Variants of an antibody Fv against a UPF0033 domain-containing protein

The target is a UPF0033 domain-containing protein from the TACK group of archaea. Its site consists of a serine-rich loop carrying a cysteine, together with neighbouring helices that offer both hydrophobic and charged side chains.

Target sequence: MSSLKIYKELDLTSSSCAGPIGELSSVIDELRDGEAVKVILGDEATKKDITLWSKKKGLKIVQESQEGSKYVLLISK

Starting design: VH: QVQLVQSGAEVKKPGASVKVSCKAFGYTFTKSVIHWVRQAPGQGLEWVGWIHVSLDFARYAQKFQGRVTMTRDTSISTAYMELSRLRSDDTAVYYCARAPDTKTARLDSWGQGTMVTVSS VL: DIQMTQSPSSVSASVGDRVTIACQASQYVDNWLNWYQQRPGKAPQLLIYKASNLQSGVPSRFSGSGSGTDFTLTINSLQPEDFATYYCQQGKSTNSTFGGGTKLEIK

The predicted pose of the binder on its target:
Amino acid sequence: MSSLKIYKELDLTSSSCAGPIGELSSVIDELRDGEAVKVILGDEATKKDITLWSKKKGLKIVQESQEGSKYVLLISK
Amino acid sequence: QVQLVQSGAEVKKPGASVKVSCKAFGYTFTKSVIHWVRQAPGQGLEWVGWIHVSLDFARYAQKFQGRVTMTRDTSISTAYMELSRLRSDDTAVYYCARAPDTKTARLDSWGQGTMVTVSS
Amino acid sequence: DIQMTQSPSSVSASVGDRVTIACQASQYVDNWLNWYQQRPGKAPQLLIYKASNLQSGVPSRFSGSGSGTDFTLTINSLQPEDFATYYCQQGKSTNSTFGGGTKLEIK
């Protein structure tokens, strides 16, 4: 059963450079089991950064999709 | 008041490694991103990478992937850039620079530069 | 990576002139564009951030404009100390990039 609750949606398409990692990090500290953060990203390089950082932090990317030029990730603990 | 002080000039042979330090003064080191930028003699500025100080997370320009490592020691407010497998076209002045926030990539304070010369 | 193209590569002008320097990005960078001045033998210094914001301590004769892909640095009433090389830098993508530079020579 896939009833993962979206705790917060972060649109990081207007954030730049190291900004996306910082914003995600502060939200992850609030995240509980059974919850996910939905992250919207504007480029592939930022998606790679978020993916690498998430792996380093022991987080799970439970869903990944692409809508046009935007990348959408669901990230849980 | 903000000041970045870099380690001294280095002369290296091809195939060696170099580690440049960048000590920060006059601000909260952990609230910044440190960028590394190099400039070969007579050439323009080339971005090498950044390290997010508090998160200890770094990203590098594609041409340096596998050869560069950026680290930091928050107990002494110092960032480091290590470049391995040096070759003659790595000869450059290497700058560290501070972005005081993570959103603008504005480099508002620069170190004095470290000349790294790679010669056989 | 987003390529940044500056023009001209060099310019010669007289004290008191207005000089414009162009920077074009290969991809949309919104207003995440910074300008730097580098005097011979010195580290670069930030002039303009986010396309049009003047960094503290920078003379008001410097201004920046543009958004998207096309940007301009303008120096009004050129002074002898403005002899330097100027660089644009995009900060939109995680991998920042610099333009090739514009050398300003004062006659």

None of these binders has been made or tested, so all structures and binding effects are predictions. Binder residues are marked HC for heavy chain or LC for light chain, and unmarked residues belong to the target. Numbering runs sequentially along each chain and follows no antibody scheme. Each trial is built on the best design so far and compared with it.

Problem: What does LC p.Gly91Asn/p.Thr94Met do in CDR-L3?

Solution: It ranks about the same and is not kept. LC Met94 reaches Cys17, Pro20 and Ile21, but gives up threonine's Ala45 contact and hydrogen bond to Asp49. The backbone at LC 91 switches its hydrogen bond from Ser16 to Cys17. Some heavy-chain contacts also disappear, so gains and losses may cancel.

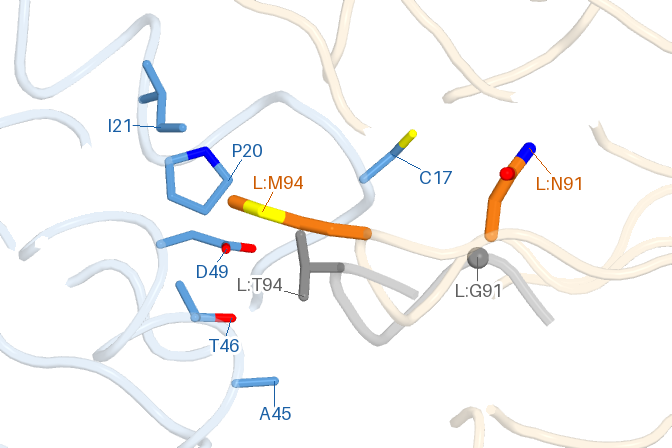
LC p.Gly91Asn/p.Thr94Met near Cys17, Ile21 and Asp49, with old side chains gray, new ones orange and target residues blue. Here and below, any dashes link polar atoms that lie close in one sampled model; a bond that most other predictions lack is treated as absent in the text.

Problem: How does HC p.Trp50Tyr/p.Asp56Trp fare in CDR-H2?

Solution: The pair is expected to reduce affinity and is dropped. In the starting design, HC Trp50 lies against Cys17 and Ala18, and the HC Asp56 backbone bonds to Lys56. The new side chains cannot be placed reliably, and neither can be blamed alone.

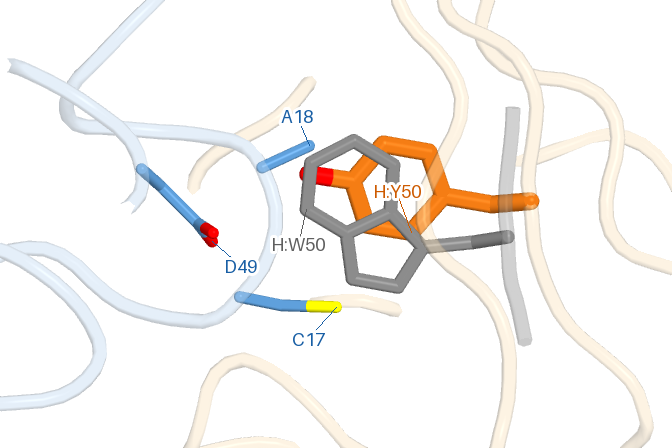
HC p.Trp50Tyr beside Cys17, Ala18 and Asp49.

Problem: What follows from HC p.Ala99Met/p.Thr102Val in CDR-H3?

Solution: Predicted affinity hardly moves, so the starting design stays. HC Met99 reaches Cys17, where alanine has no steady contact. HC Val102 rests on Gly19 but lacks threonine's backbone bond to it and its Ala18 contact, possibly offsetting the added packing.

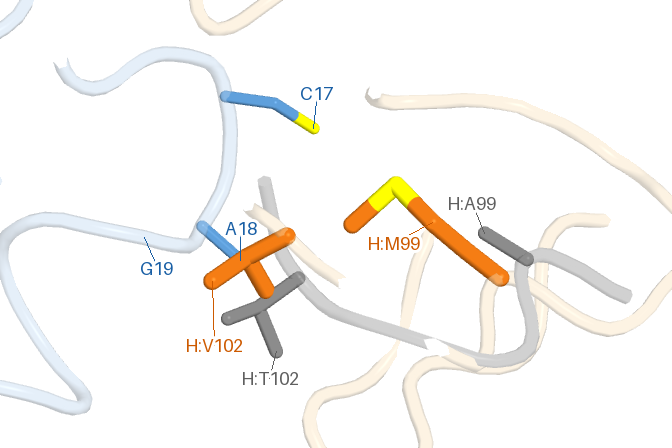
HC p.Ala99Met/p.Thr102Val with Cys17, Ala18 and Gly19.

Problem: What happens with HC p.Trp50Phe in CDR-H2?

Solution: This variant is expected to be a weaker binder and is set aside. Its pose is uncertain, so no new contacts can be read. Phenylalanine is aromatic too, but its smaller ring may cover Cys17 and Ala18 less well than tryptophan does.

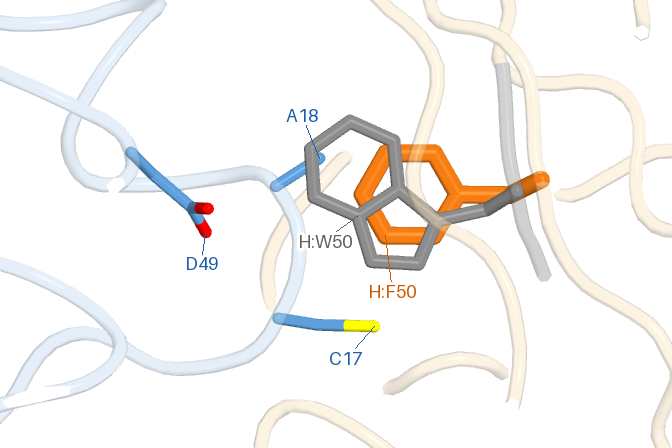
HC p.Trp50Phe near Cys17, Ala18 and Asp49.

Problem: How does HC p.His52Met in CDR-H2 combine with LC p.Thr94Leu in CDR-L3?

Solution: The ranking is essentially unchanged, and neither is kept. HC His52 only grazes Ala18 and Gly22, whereas methionine packs against both and against Ile21. LC Leu94 still touches Asp49 but has no hydroxyl to bond with it, which may offset that packing.

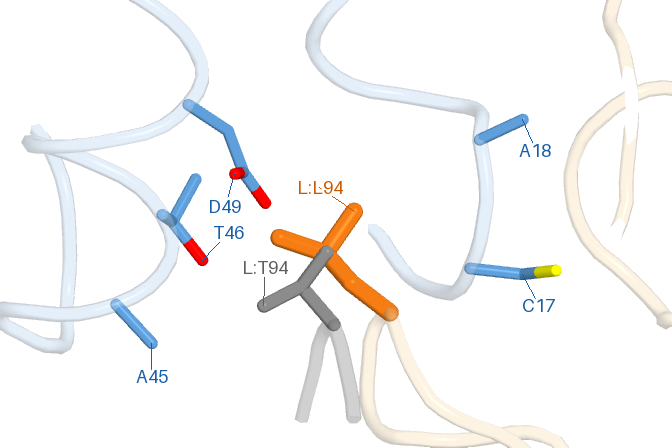
LC p.Thr94Leu with Cys17, Ala45 and Asp49.

Problem: What about HC p.Thr102His in CDR-H3 with LC p.Lys92Arg in CDR-L3?

Solution: The combination underperforms in silico and is discarded. Both original residues hydrogen-bond to the target's backbone, HC Thr102 at Gly19 and LC Lys92 at Thr13. Bulkier groups might disturb those bonds, but the modelled arrangement is too uncertain to tell.

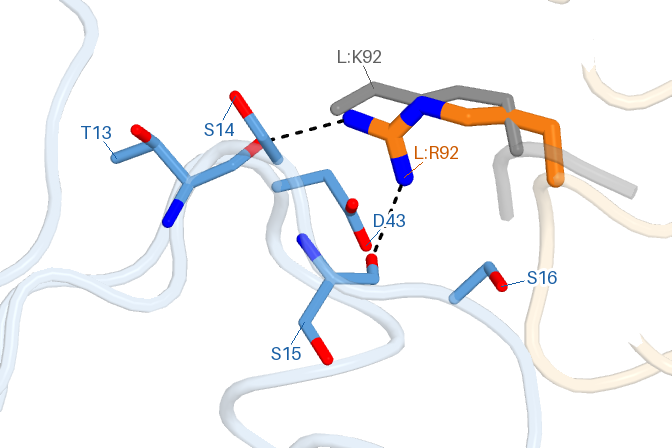
LC p.Lys92Arg beside Thr13 to Ser16 and Asp43.

Problem: Where does LC p.Lys92His/p.Ser93Leu in CDR-L3 rank?

Solution: It comes out about level with the starting design, which stays. LC His92 exchanges lysine's bond to Thr13 for one from its own backbone to Ser16. LC Leu93, like the serine, only brushes Cys17, and its added contact with Asp43 is equally faint.

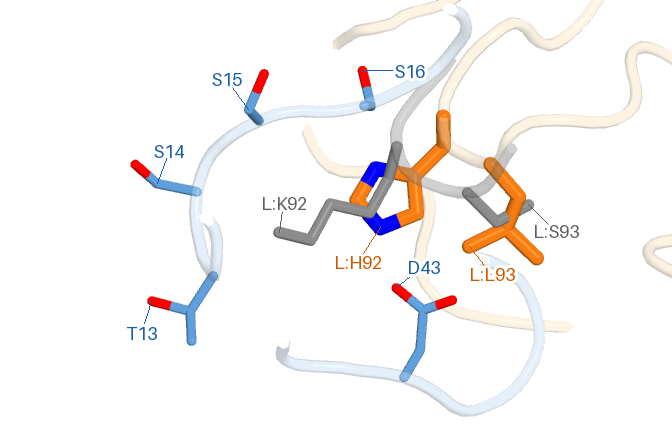
LC p.Lys92His/p.Ser93Leu near Thr13, Ser16 and Asp43.

Problem: What is the effect of HC p.Asp56Glu in CDR-H2?

Solution: No clear change in affinity is expected, and it is not kept. Glutamate preserves the charge, but the backbone hydrogen bond to Lys56 goes and nothing steady replaces it. That bond therefore seems to contribute little.

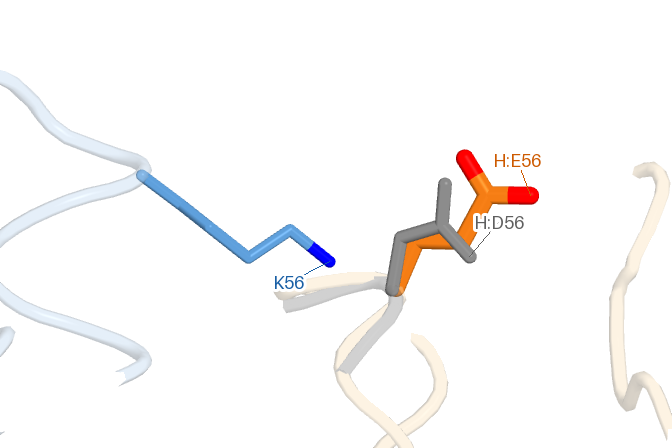
HC p.Asp56Glu beside Lys56.

Problem: How does HC p.His52Tyr in CDR-H2 compare?

Solution: It is expected to enhance affinity and gives the best design so far. Tyrosine settles against Ala18 and Gly22, which histidine only skims. These small residues plausibly leave room for a larger ring. Elsewhere, HC Lys103 gains a salt bridge to Glu23 and LC Lys92 a backbone bond to Cys17, although some contacts fade, including that of HC Trp50 with Cys17.

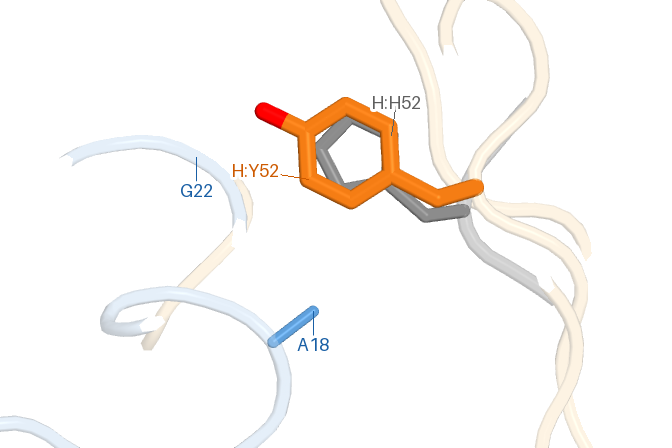
HC p.His52Tyr with Ala18 and Gly22.

Problem: What does LC p.Gly91Ala/p.Thr94Ala do in CDR-L3?

Solution: The pair is predicted to stabilize the complex and is carried forward with HC Tyr52. Where glycine makes only light contact, the LC Ala91 backbone bonds to Ser16 and Cys17. LC Ala94 loses threonine's bond to Asp49, yet HC Trp50 regains Cys17 and HC Tyr52 reaches Ile21. Small side chains may let both chains seat better, though neither replacement is tested alone.

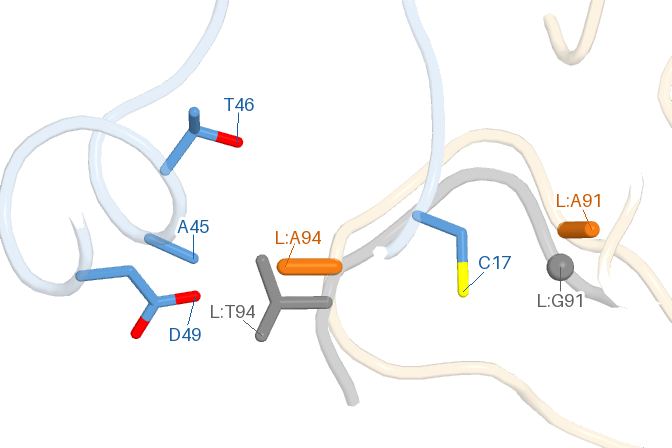
LC p.Gly91Ala/p.Thr94Ala near Cys17, Ala45, Thr46 and Asp49.

Problem: What comes of HC p.Ala99Met in CDR-H3 with LC p.Ser96Ala in CDR-L3?

Solution: The variant ranks far better, and both replacements are kept. Neither old residue has a steady target contact, while both new ones lightly touch Cys17, and HC Met99 also Ala18. HC Thr102 trades its Gly19 hydrogen bond for one to Ser16, and LC Trp32 gains Ser15. These modest shifts do not explain so large a change. HC Met99 also appears in an earlier, neutral pair, so it cannot take the credit alone.

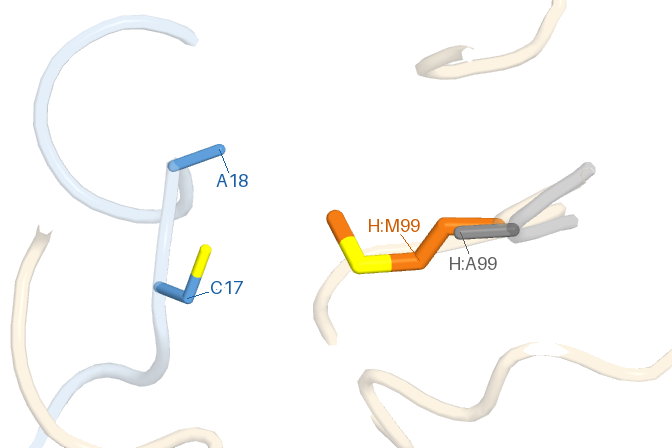
HC p.Ala99Met beside Cys17 and Ala18.

Problem: How does HC p.Leu55Thr in CDR-H2 fare with LC p.Lys92His in CDR-L3?

Solution: The pair performs about as well in silico as the best design so far and is not adopted. HC Thr55 keeps leucine's Ile21 contact but loses Ser25. LC His92 swaps bonds to Thr13 and Cys17 for packing against Ser14 and a bond to the Ser15 backbone. A new salt bridge from HC Asp56 to Lys56 may help compensate.

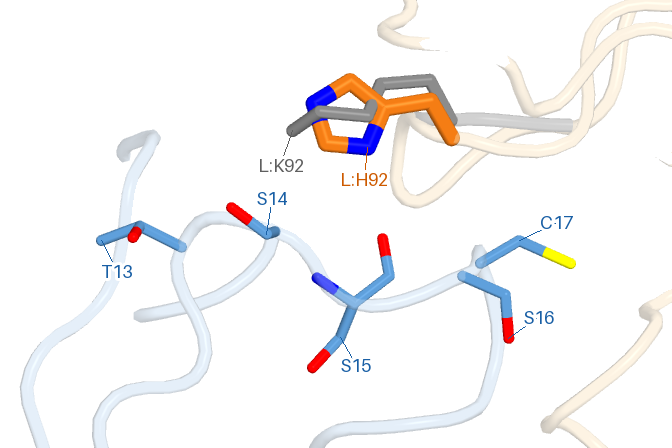
LC p.Lys92His alongside Thr13 to Cys17.

Problem: What follows from HC p.Trp50Met in CDR-H2?

Solution: A far weaker binder is expected, so tryptophan stays. Methionine holds Ala18 but loses Cys17. Despite a few new contacts, its neighbours also loosen: HC Tyr52 leaves Gly22, HC Leu55 leaves Ile21 and HC Phe57 leaves Asp49. The broad, rigid indole probably supports the surrounding loop as well as covering the target.

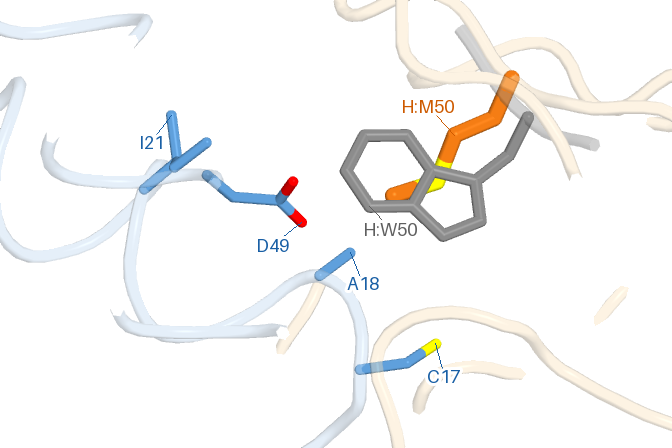
HC p.Trp50Met with Cys17, Ala18, Ile21 and Asp49.

Problem: What happens with HC p.Phe57Ile in CDR-H2?

Solution: It is predicted to destabilize the complex and is dropped. Phenylalanine spans Ile21, Asp49, Leu52 and Trp53, while isoleucine reaches only Ile21 and Trp53. This helical patch seems to need the breadth of a ring as well as hydrophobicity.

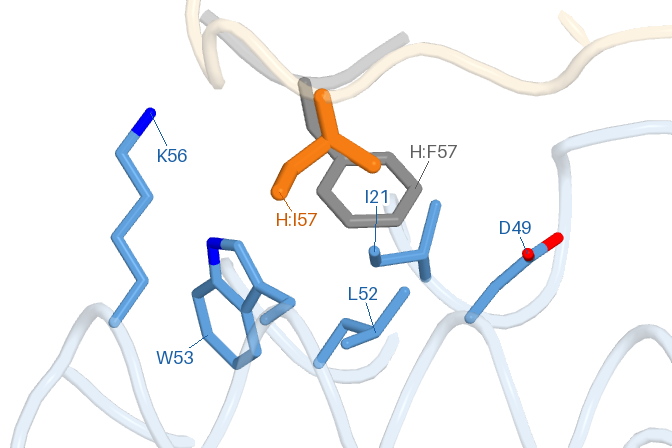
HC p.Phe57Ile near Ile21, Asp49, Leu52 and Trp53.

Problem: How does HC p.Asp56Phe in CDR-H2 combine with LC p.Ala94Arg in CDR-L3?

Solution: Together they rank worse and are not kept. HC Phe56 retains the backbone bond to Lys56. LC Arg94 forms a salt bridge with Asp49, which alanine only brushes, but HC Arg59 loses its hold on Ala45 and HC Tyr52 loses Ile21. The new arginine may crowd HC Arg59, already paired with Asp49, though either replacement could be responsible.

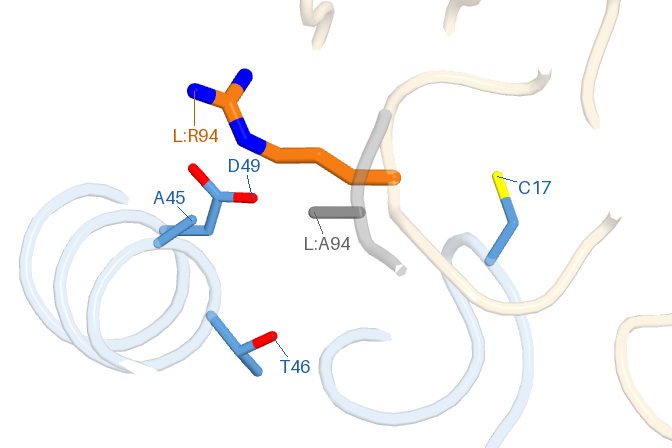
LC p.Ala94Arg beside Cys17, Ala45, Thr46 and Asp49.

The best design overall carries HC p.His52Tyr/p.Ala99Met and LC p.Gly91Ala/p.Thr94Ala/p.Ser96Ala. It ranks far better than the start, and its interface is predicted with confidence.

Final design: VH: QVQLVQSGAEVKKPGASVKVSCKAFGYTFTKSVIHWVRQAPGQGLEWVGWIYVSLDFARYAQKFQGRVTMTRDTSISTAYMELSRLRSDDTAVYYCARMPDTKTARLDSWGQGTMVTVSS VL: DIQMTQSPSSVSASVGDRVTIACQASQYVDNWLNWYQQRPGKAPQLLIYKASNLQSGVPSRFSGSGSGTDFTLTINSLQPEDFATYYCQQAKSANATFGGGTKLEIK

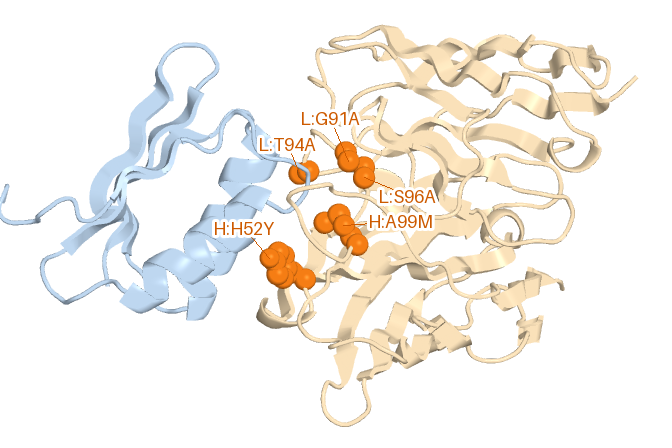
The whole final complex, with the target pale blue, the binder pale orange and side chains that differ from the start as orange spheres.

The predictions favor a broad aromatic surface in CDR-H2: HC Trp50 over Cys17 and Ala18, HC Tyr52 over Ala18, Ile21 and Gly22, and HC Phe57 across the patch around Leu52 and Trp53. Beside them, HC Leu55 covers Ile21 and Ser25, and HC Arg59 supplies a positive partner for Asp49. Hydrogen bonds from HC Thr102, LC Trp32, LC Ala91 and LC Lys92 hold the target's loop, largely through backbone atoms.

They also favor alanines at LC 91, 94 and 96 with methionine at HC 99, although that evidence comes from paired replacements. Glutamate at HC 56 and histidine at LC 92 appear tolerated. The changes to avoid are a smaller side chain at HC 50, loss of the ring at HC 57 and, less certainly, a bulky aromatic at HC 56, histidine at HC 102 or arginine at LC 92 or 94.